Interviewer: A tryptophan sits on a strand of our target, an Actinomycetota Rieske (2Fe-2S) protein, with acidic residues nearby.

Target: MGRLMPVESESTGGEGTGLTSVDLGPADLADGELREATAAGLSLVVARTGDNYVAFETWCTHDECPLSDGWLEGEAIRCACHGALFSLVDGSALEGPAIDPIAVVTASVTTDRRVVADLSTLRS

Starting nanobody, numbered sequentially: QVQLVESGGGLVQAGGSLRLSCAASGRTSSLLNTGWFRQAQGKEREFVATIFSRGGFTYYTNSVKGRFTISRDDATNTVYLQMNSLKPEDTAIYYCAARGRGRKTSPDTEKSYDYWGQGTQVTVSS

Structure prediction before any mutation:
């Protein structure tokens, strides 16, 4: 009986802690591609670097420019408005004008080819 | 539907300057960026420069940085490529290209461009 105990909470002794994994759409991107996604009321970009999927908030921290208009440079995202560059490894600003990092999460691909991610790291 | 018409090509001596124009017509408000590719005889078409509609960000291939400047006149829907300090290696057919929004990759990736002009020849004599 998987649900007869406090299995509803994955954290033993950590009540109130739960997974916020959400479906971000199909795992159909080629290496170096990105697309928009909306999940849990958030506007996100889903991108593929090599064999990995990542997700991050749509809006550049320098200005209210959508990173969905940008492009990938290796493991970084280039903003198309003013040229800011952010790491997709840790979200740090690599080239100005932005100085504040963006929030990035690693996504995983399910056996039925969906991109899923725990969005709690975007809102912690 | 967007149409692109290039002009301004010609013959120029090394060290000289030339300005290319790309006039866009049709549903130009849907464009993400407009720029230039070039193809030298016997070579593959290569990216030169682009300018983005939002924010006006410009992006150049390394071999033209500092010599070429891309700009946009929104009133006439025209993108310009000012080419200074021209070298014989800049000899090519120059194509205006533009892309709409959607699933995207790097602006230097030819296959992501939706609209193309007919090309204008630039010849730089030594």
């Amino acid at each position: 009986m998987g649900r007869l105990m406090p299995v509803e909470s994955e954290s033993t002794g950590g009540e109130g802690t739960g997974l916020t994994s959400v479906d971000l759409g199909p795992a159909d991107l080629a290496d170096g591609e990105l697309r928009e996604a909306t999940a849990a009321g958030l506007s996100l970009v889903v991108a593929r670097t090599g064999d990995n999927y990542v997700a991050f908030e749509t809006w550049c921290t320098h200005d209210e420019c959508p990173l969905s208009d940008g492009w990938l440079e290796g493991e970084a995202i280039r903003c198309a408005c003013h040229g800011a560059l952010f790491s997709l490894v840790d979200g740090s600003a690599l080239e100005g004008p932005a100085i504040d990092p963006i929030a990035v999460v690693t996504a995983s691909v399910t056996t039925d080819r969906r991109v899923v991610a725990d969005l709690s790291t975007l809102r912690s | 539907q967007v149409q692109l018409v290039e002009s301004g090509g010609g013959l120029v001596q090394a060290g000289g300057s030339l300005r290319l124009s790309c006039a866009a017509s049709g549903r130009t408000s849907s464009l993400l960026n407009t720029g230039w590719f070039r193809q030298a005889q016997g070579k593959e078409r290569e990216f030169v420069a682009t300018i983005f509609s939002r924010g006006g960000f410009t992006y150049y291939t390394n071999s033209v940085k500092g010599r070429f400047t891309i700009s946009r006149d929104d009133a006439t829907n025209t993108v310009y490529l000012q080419m200074n300090s021209l070298k014989p290696e800049d000899t090519a057919i120059y194509y205006c290209a533009a892309r709409g929004r959607g699933r995207k990759t790097s602006p230097d990736t030819e296959k992501s461009y939706d609209y193309w002009g007919q090309g204008t020849q630039v010849t730089v004599s030594s």

How does the nanobody meet that tryptophan?

Designer: Its CDR2 and CDR3 loops both rest against it, at target position W71. Every structure and binding outcome here is computed, not measured.

Interviewer: The first candidate combines F52T in CDR2 with K104S and S106Y in CDR3. F52 touches target W71 and A80, K104 pairs backbones with L34, and S106 touches W71. How does it compare?

Designer: Binding is likely much improved, so it becomes the parent for further mutations. T52 keeps both contacts and hydrogen-bonds to A80's backbone. Y106 hydrogen-bonds to target D31 and lies against G32 and L72, while S104 only grazes the target. The new bonds may help, but credit can't be divided.

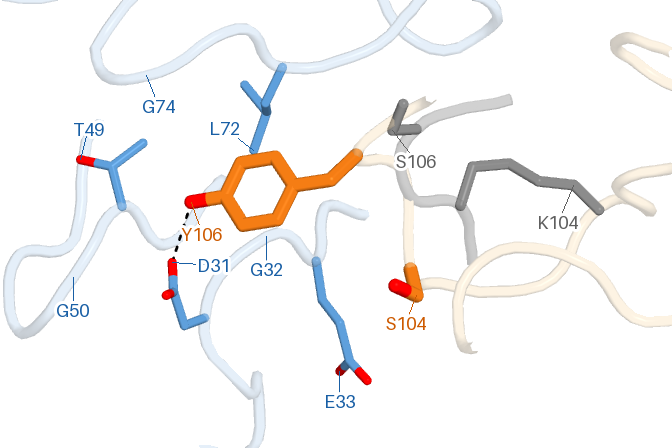
S106Y and K104S near target D31, G32 and L72, with old side chains gray, new ones orange and target residues blue. These views use one predicted model apiece and draw its polar contacts as dashes; the description keeps to bonds found in a majority of the models.

Interviewer: Next are Y59F and R101E. Y59 touches target W71 and E73, and R101 forms a salt bridge with D69. Which way does affinity move?

Designer: Sharply downward, by prediction. F59 keeps only W71, and E101 has no stable contact. Target D69 may repel the glutamate, though the missing hydroxyl could matter too.

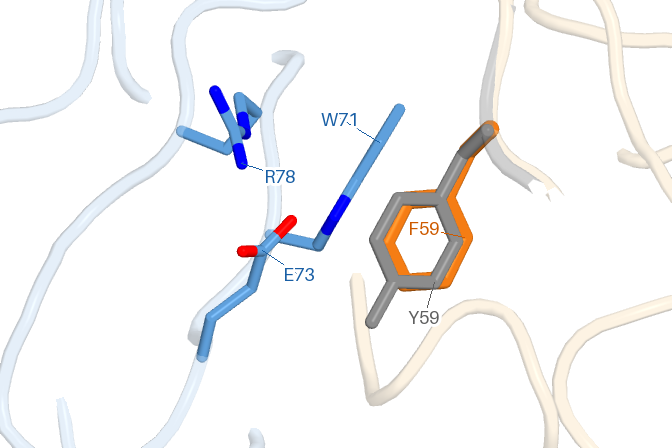
Y59F beside target W71, E73 and R78.

Interviewer: Would L32N with T58P mature affinity? L32, in CDR1, rests on target D69, while T58 has no regular partner.

Designer: Yes, in the prediction, and both carry forward. N32 adds a hydrogen bond to D69's backbone, and a polar amide plausibly suits this acidic spot. P58 makes no steady contact but might stiffen CDR2.

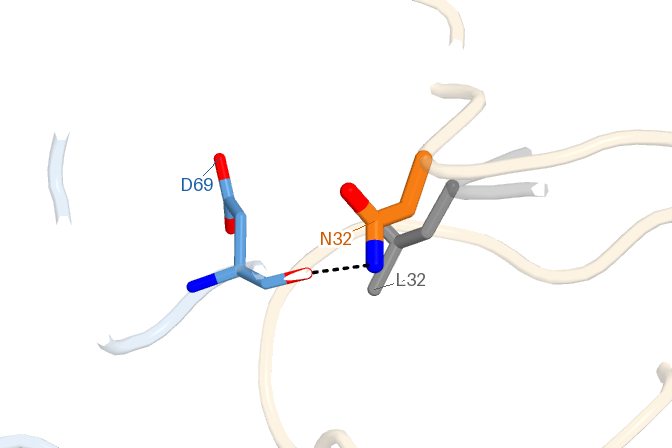
L32N beside target D69.

Interviewer: What about N32F, F57N and Y59N? N32 bonds to target D69, F57 touches W71, R78 and G83, and Y59 touches W71.

Designer: Binding is likely much impaired, and the nanobody can't be placed reliably. Removing two rings from W71 is a plausible cause, confounded by the change at N32.

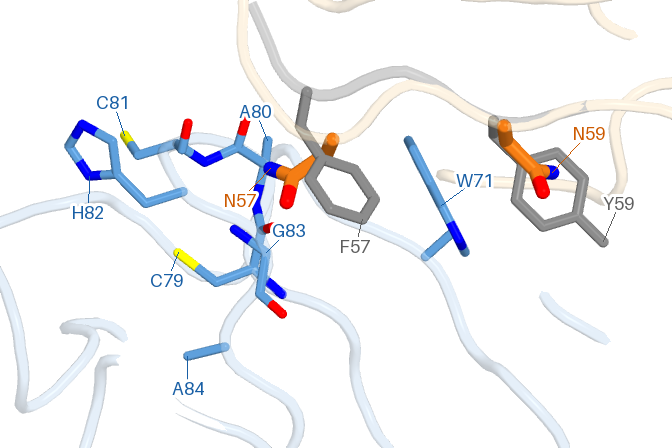
F57N and Y59N, overlaid on the parent's pose, near target W71 and H82.

Interviewer: Where do T52R and G55Y send affinity? T52 meets target W71 and A80, and G55 brushes A80 and C81.

Designer: It likely drops steeply, and the binding arrangement is uncertain. Either large side chain might crowd CDR2 away from the target.

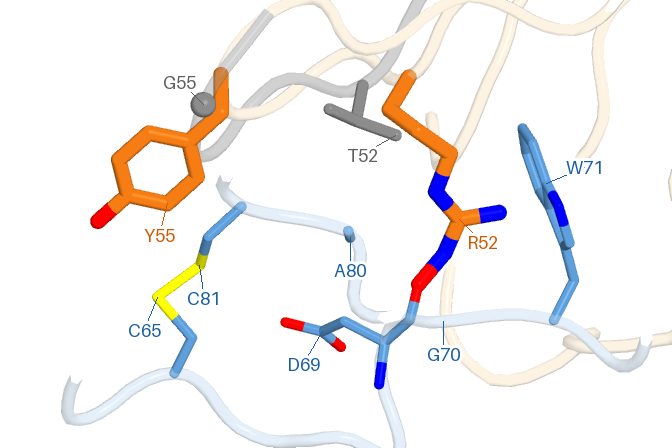
T52R and G55Y near target W71, A80 and C81.

Interviewer: Are R54P, Y59A and T105L maturing? R54 touches target P66 and C81 and pairs with D69, Y59 touches W71, and T105 touches E33.

Designer: No, they erode predicted affinity badly, leaving no trustworthy pose. Proline removes a charge and constrains the backbone, and alanine removes a ring, but I can't single out a cause.

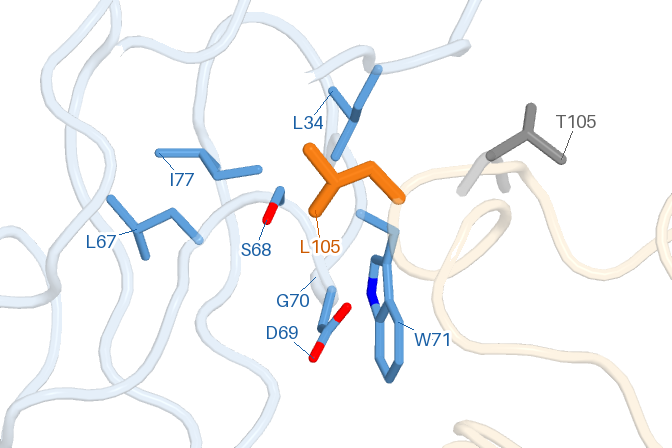
T105L, overlaid on the parent's pose, near target L34, S68 and W71.

Interviewer: How does Y106I compare? The tyrosine bonds to target D31 and touches G32 and L72.

Designer: Binding is likely impaired. I106 lies against target W71 and E73 instead, and the nanobody's S104 switches hydrogen-bond partners. Isoleucine has no hydroxyl to offer D31, which probably contributes.

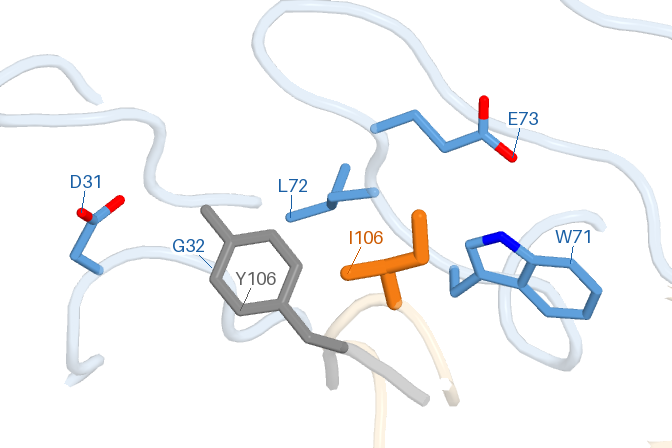
Y106I near target D31, W71 and L72.

Interviewer: Which direction for R54K and R103K? R54 forms a salt bridge with target D69, and R103 forms them with D28 and E33.

Designer: Neither; affinity is likely about unchanged, and the parent stays. K54 touches only target C81, and K103 skims E33 and L34. Those bridges seem dispensable, at least with the positive charges retained.

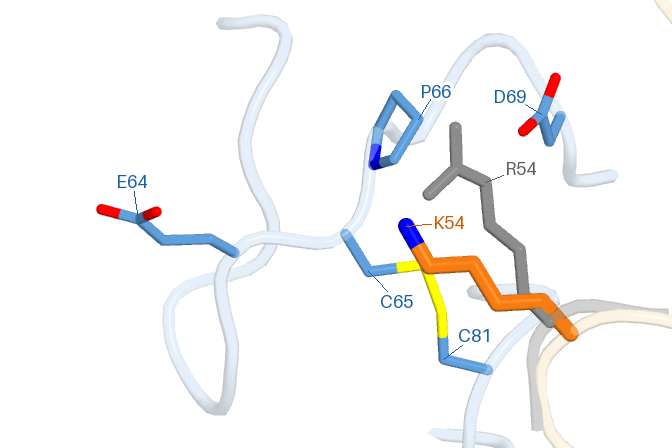
R54K near target P66, D69 and C81.

Interviewer: Does G55S mature affinity? The glycine just brushes target A80 and C81.

Designer: No, predicted affinity erodes. S55 presses on C81, and the nanobody's R101 loses its bridge to D69. CDR2 may need glycine's small size or backbone freedom here.

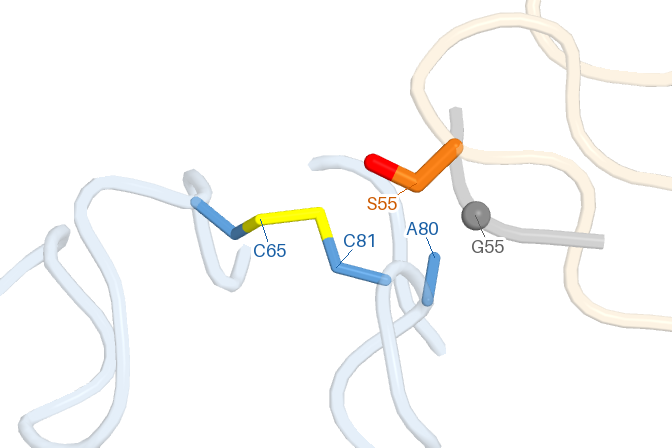
G55S beside target C65, A80 and C81.

Interviewer: And G102L, in CDR3, where the glycine lightly touches target L34, S68 and D69?

Designer: Binding is likely far weaker. L102 finds no stable partner, and the nanobody's R54 loses its bridge to D69. I suspect leucine disturbs the loop's shape.

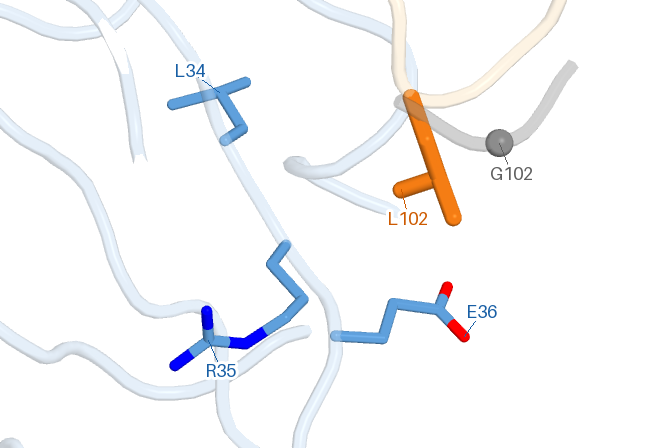
G102L near target L34, R35 and E36.

Interviewer: How does R103Y shift affinity? The arginine bonds to target D28's backbone, besides its two salt bridges.

Designer: Affinity likely holds level, so we keep the parent. Y103 rests on target E33, and the nanobody's R101 loses its D69 bridge. Position 103 apparently needs no positive charge.

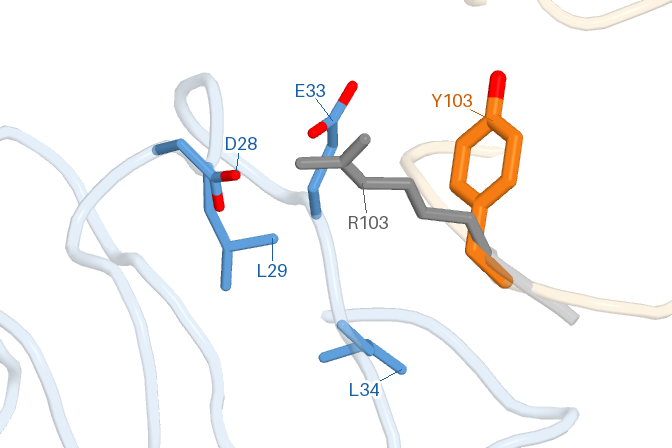
R103Y near target D28, L29 and E33.

Interviewer: Would N32Y, F57M and S104T mature it? N32 bonds to target D69, F57 touches W71, R78 and G83, and S104 bonds to the backbones of L34 and S68.

Designer: No, expected affinity falls heavily, with no dependable placement. Added bulk near D69 or the lost ring at W71 could be responsible.

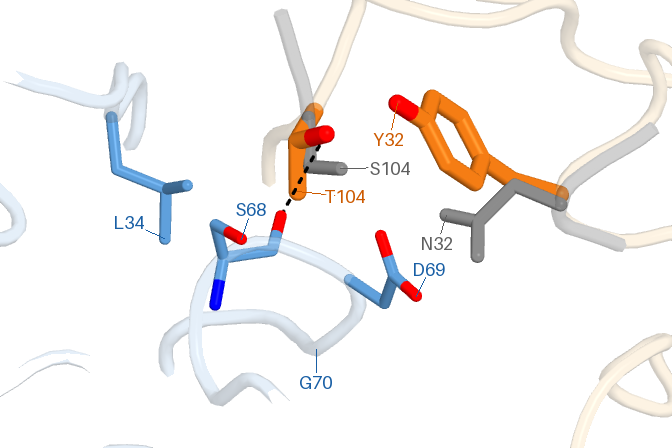
S104T and N32Y near target L34, S68 and D69.

Interviewer: How does Y59R fare, replacing a ring that touches target W71?

Designer: Binding is likely much impaired, and no convincing pose emerges. This mutation stands alone, so position 59 matters. Arginine may fit W71 less well and brings positive charge near target R78.

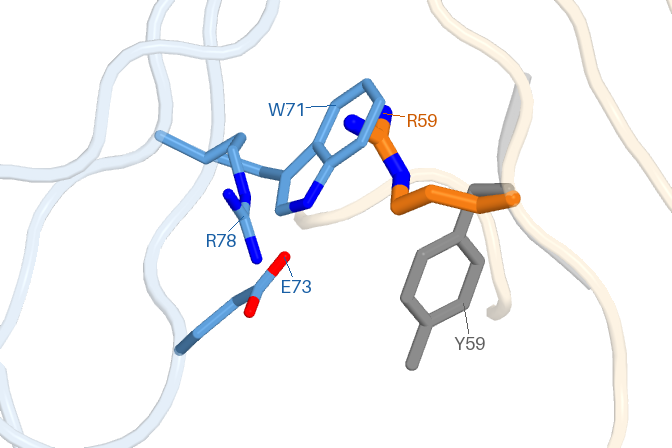
Y59R, overlaid on the parent's pose, near target W71, E73 and R78.

Interviewer: Which way for T52E, Y59W and R103S? T52 meets target W71 and A80, Y59 meets W71, and R103 pairs with D28 and E33.

Designer: Far downward, by prediction, with the pose unresolved. Since position 103 tolerates other substitutions, I suspect the charge at 52 or the larger ring at 59.

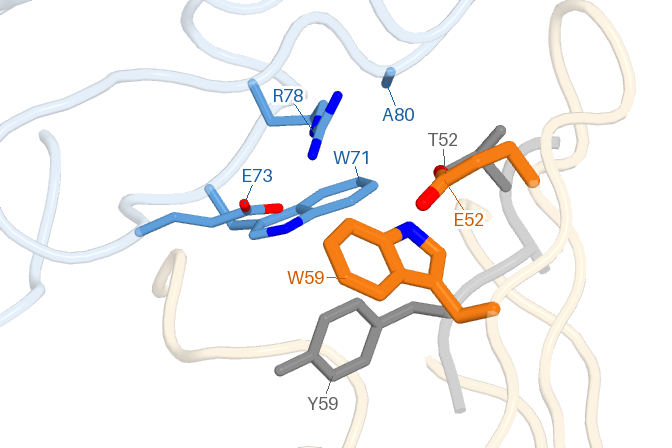
T52E and Y59W near target W71, R78 and A80.

Interviewer: Is N33F maturing? This CDR1 asparagine has no steady target contact.

Designer: Yes, it is predicted to mature affinity, giving a new parent. F33 has no steady contact either, but the nanobody's S104 trades its bond to target S68 for the backbones of D69 and G70. The ring may support the loops from within, though the contacts don't establish that.

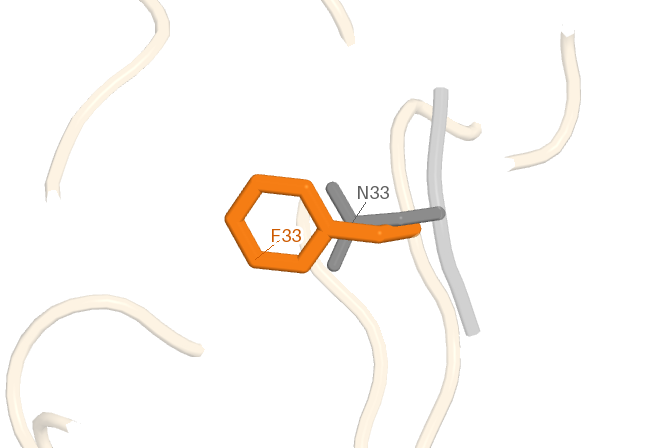
N33F, with no target residue close enough to draw.

Interviewer: How do N32L, T52F and Y106N compare? N32, T52 and Y106 hydrogen-bond to target D69, A80 and D31, respectively.

Designer: Binding is likely far poorer. L32 still touches D69, F52 touches W71 and A80, and N106 moves to W71, but all three hydrogen bonds vanish. Their combined loss probably hurts.

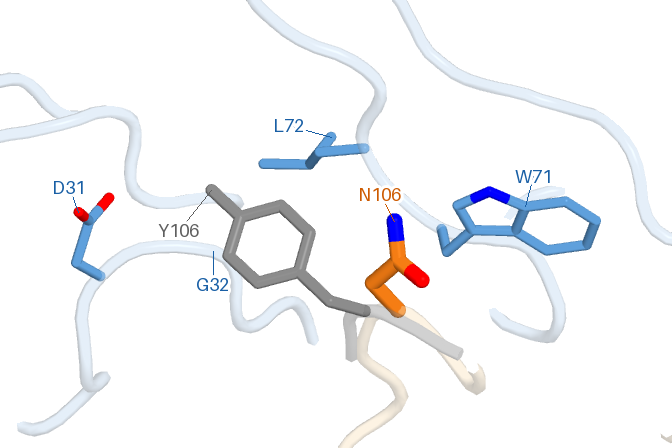
Y106N near target D31, G32 and W71.

Interviewer: Which design comes out best overall?

Designer: The one carrying L32N, N33F, F52T, T58P, K104S and S106Y. It has a confident modelled interface and far better predicted binding than the start.

Its sequence: QVQLVESGGGLVQAGGSLRLSCAASGRTSSLNFTGWFRQAQGKEREFVATITSRGGFPYYTNSVKGRFTISRDDATNTVYLQMNSLKPEDTAIYYCAARGRGRSTYPDTEKSYDYWGQGTQVTVSS

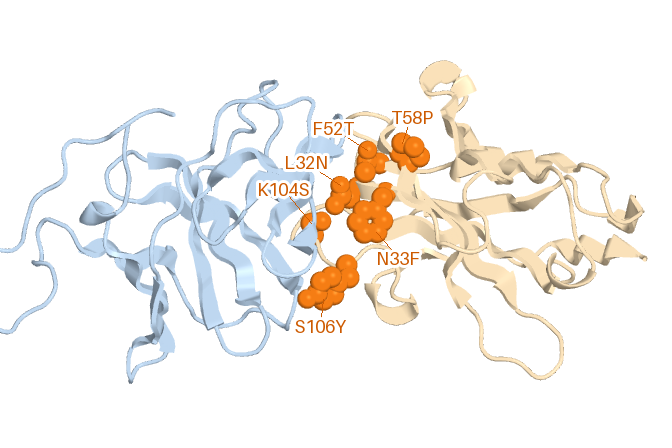
The final complex, target pale blue and nanobody pale orange, with mutated side chains as orange spheres.

Interviewer: What does this target want from a binder?

Designer: The predictions favor surrounding target W71 with the nanobody's T52, F57, Y59 and P107, and placing hydrogen bonds around that core. These include Y106 to target D31, and small polar residues to the target's backbone: T52 to A80, N32 to D69, and S104 to L34, D69 and G70. R54 and R101 offer target D69 positive charge, although individual salt bridges seem expendable and position 103 is permissive.

Single mutations support tyrosine at nanobody positions 59 and 106, glycine at 55 and 102, and phenylalanine at 33. The other preferences rest on combined mutations and are less certain. The predictions argue against enlarging those glycines, stripping rings from around W71 and, tentatively, adding bulk at 32 or 52 or an acid facing target D69.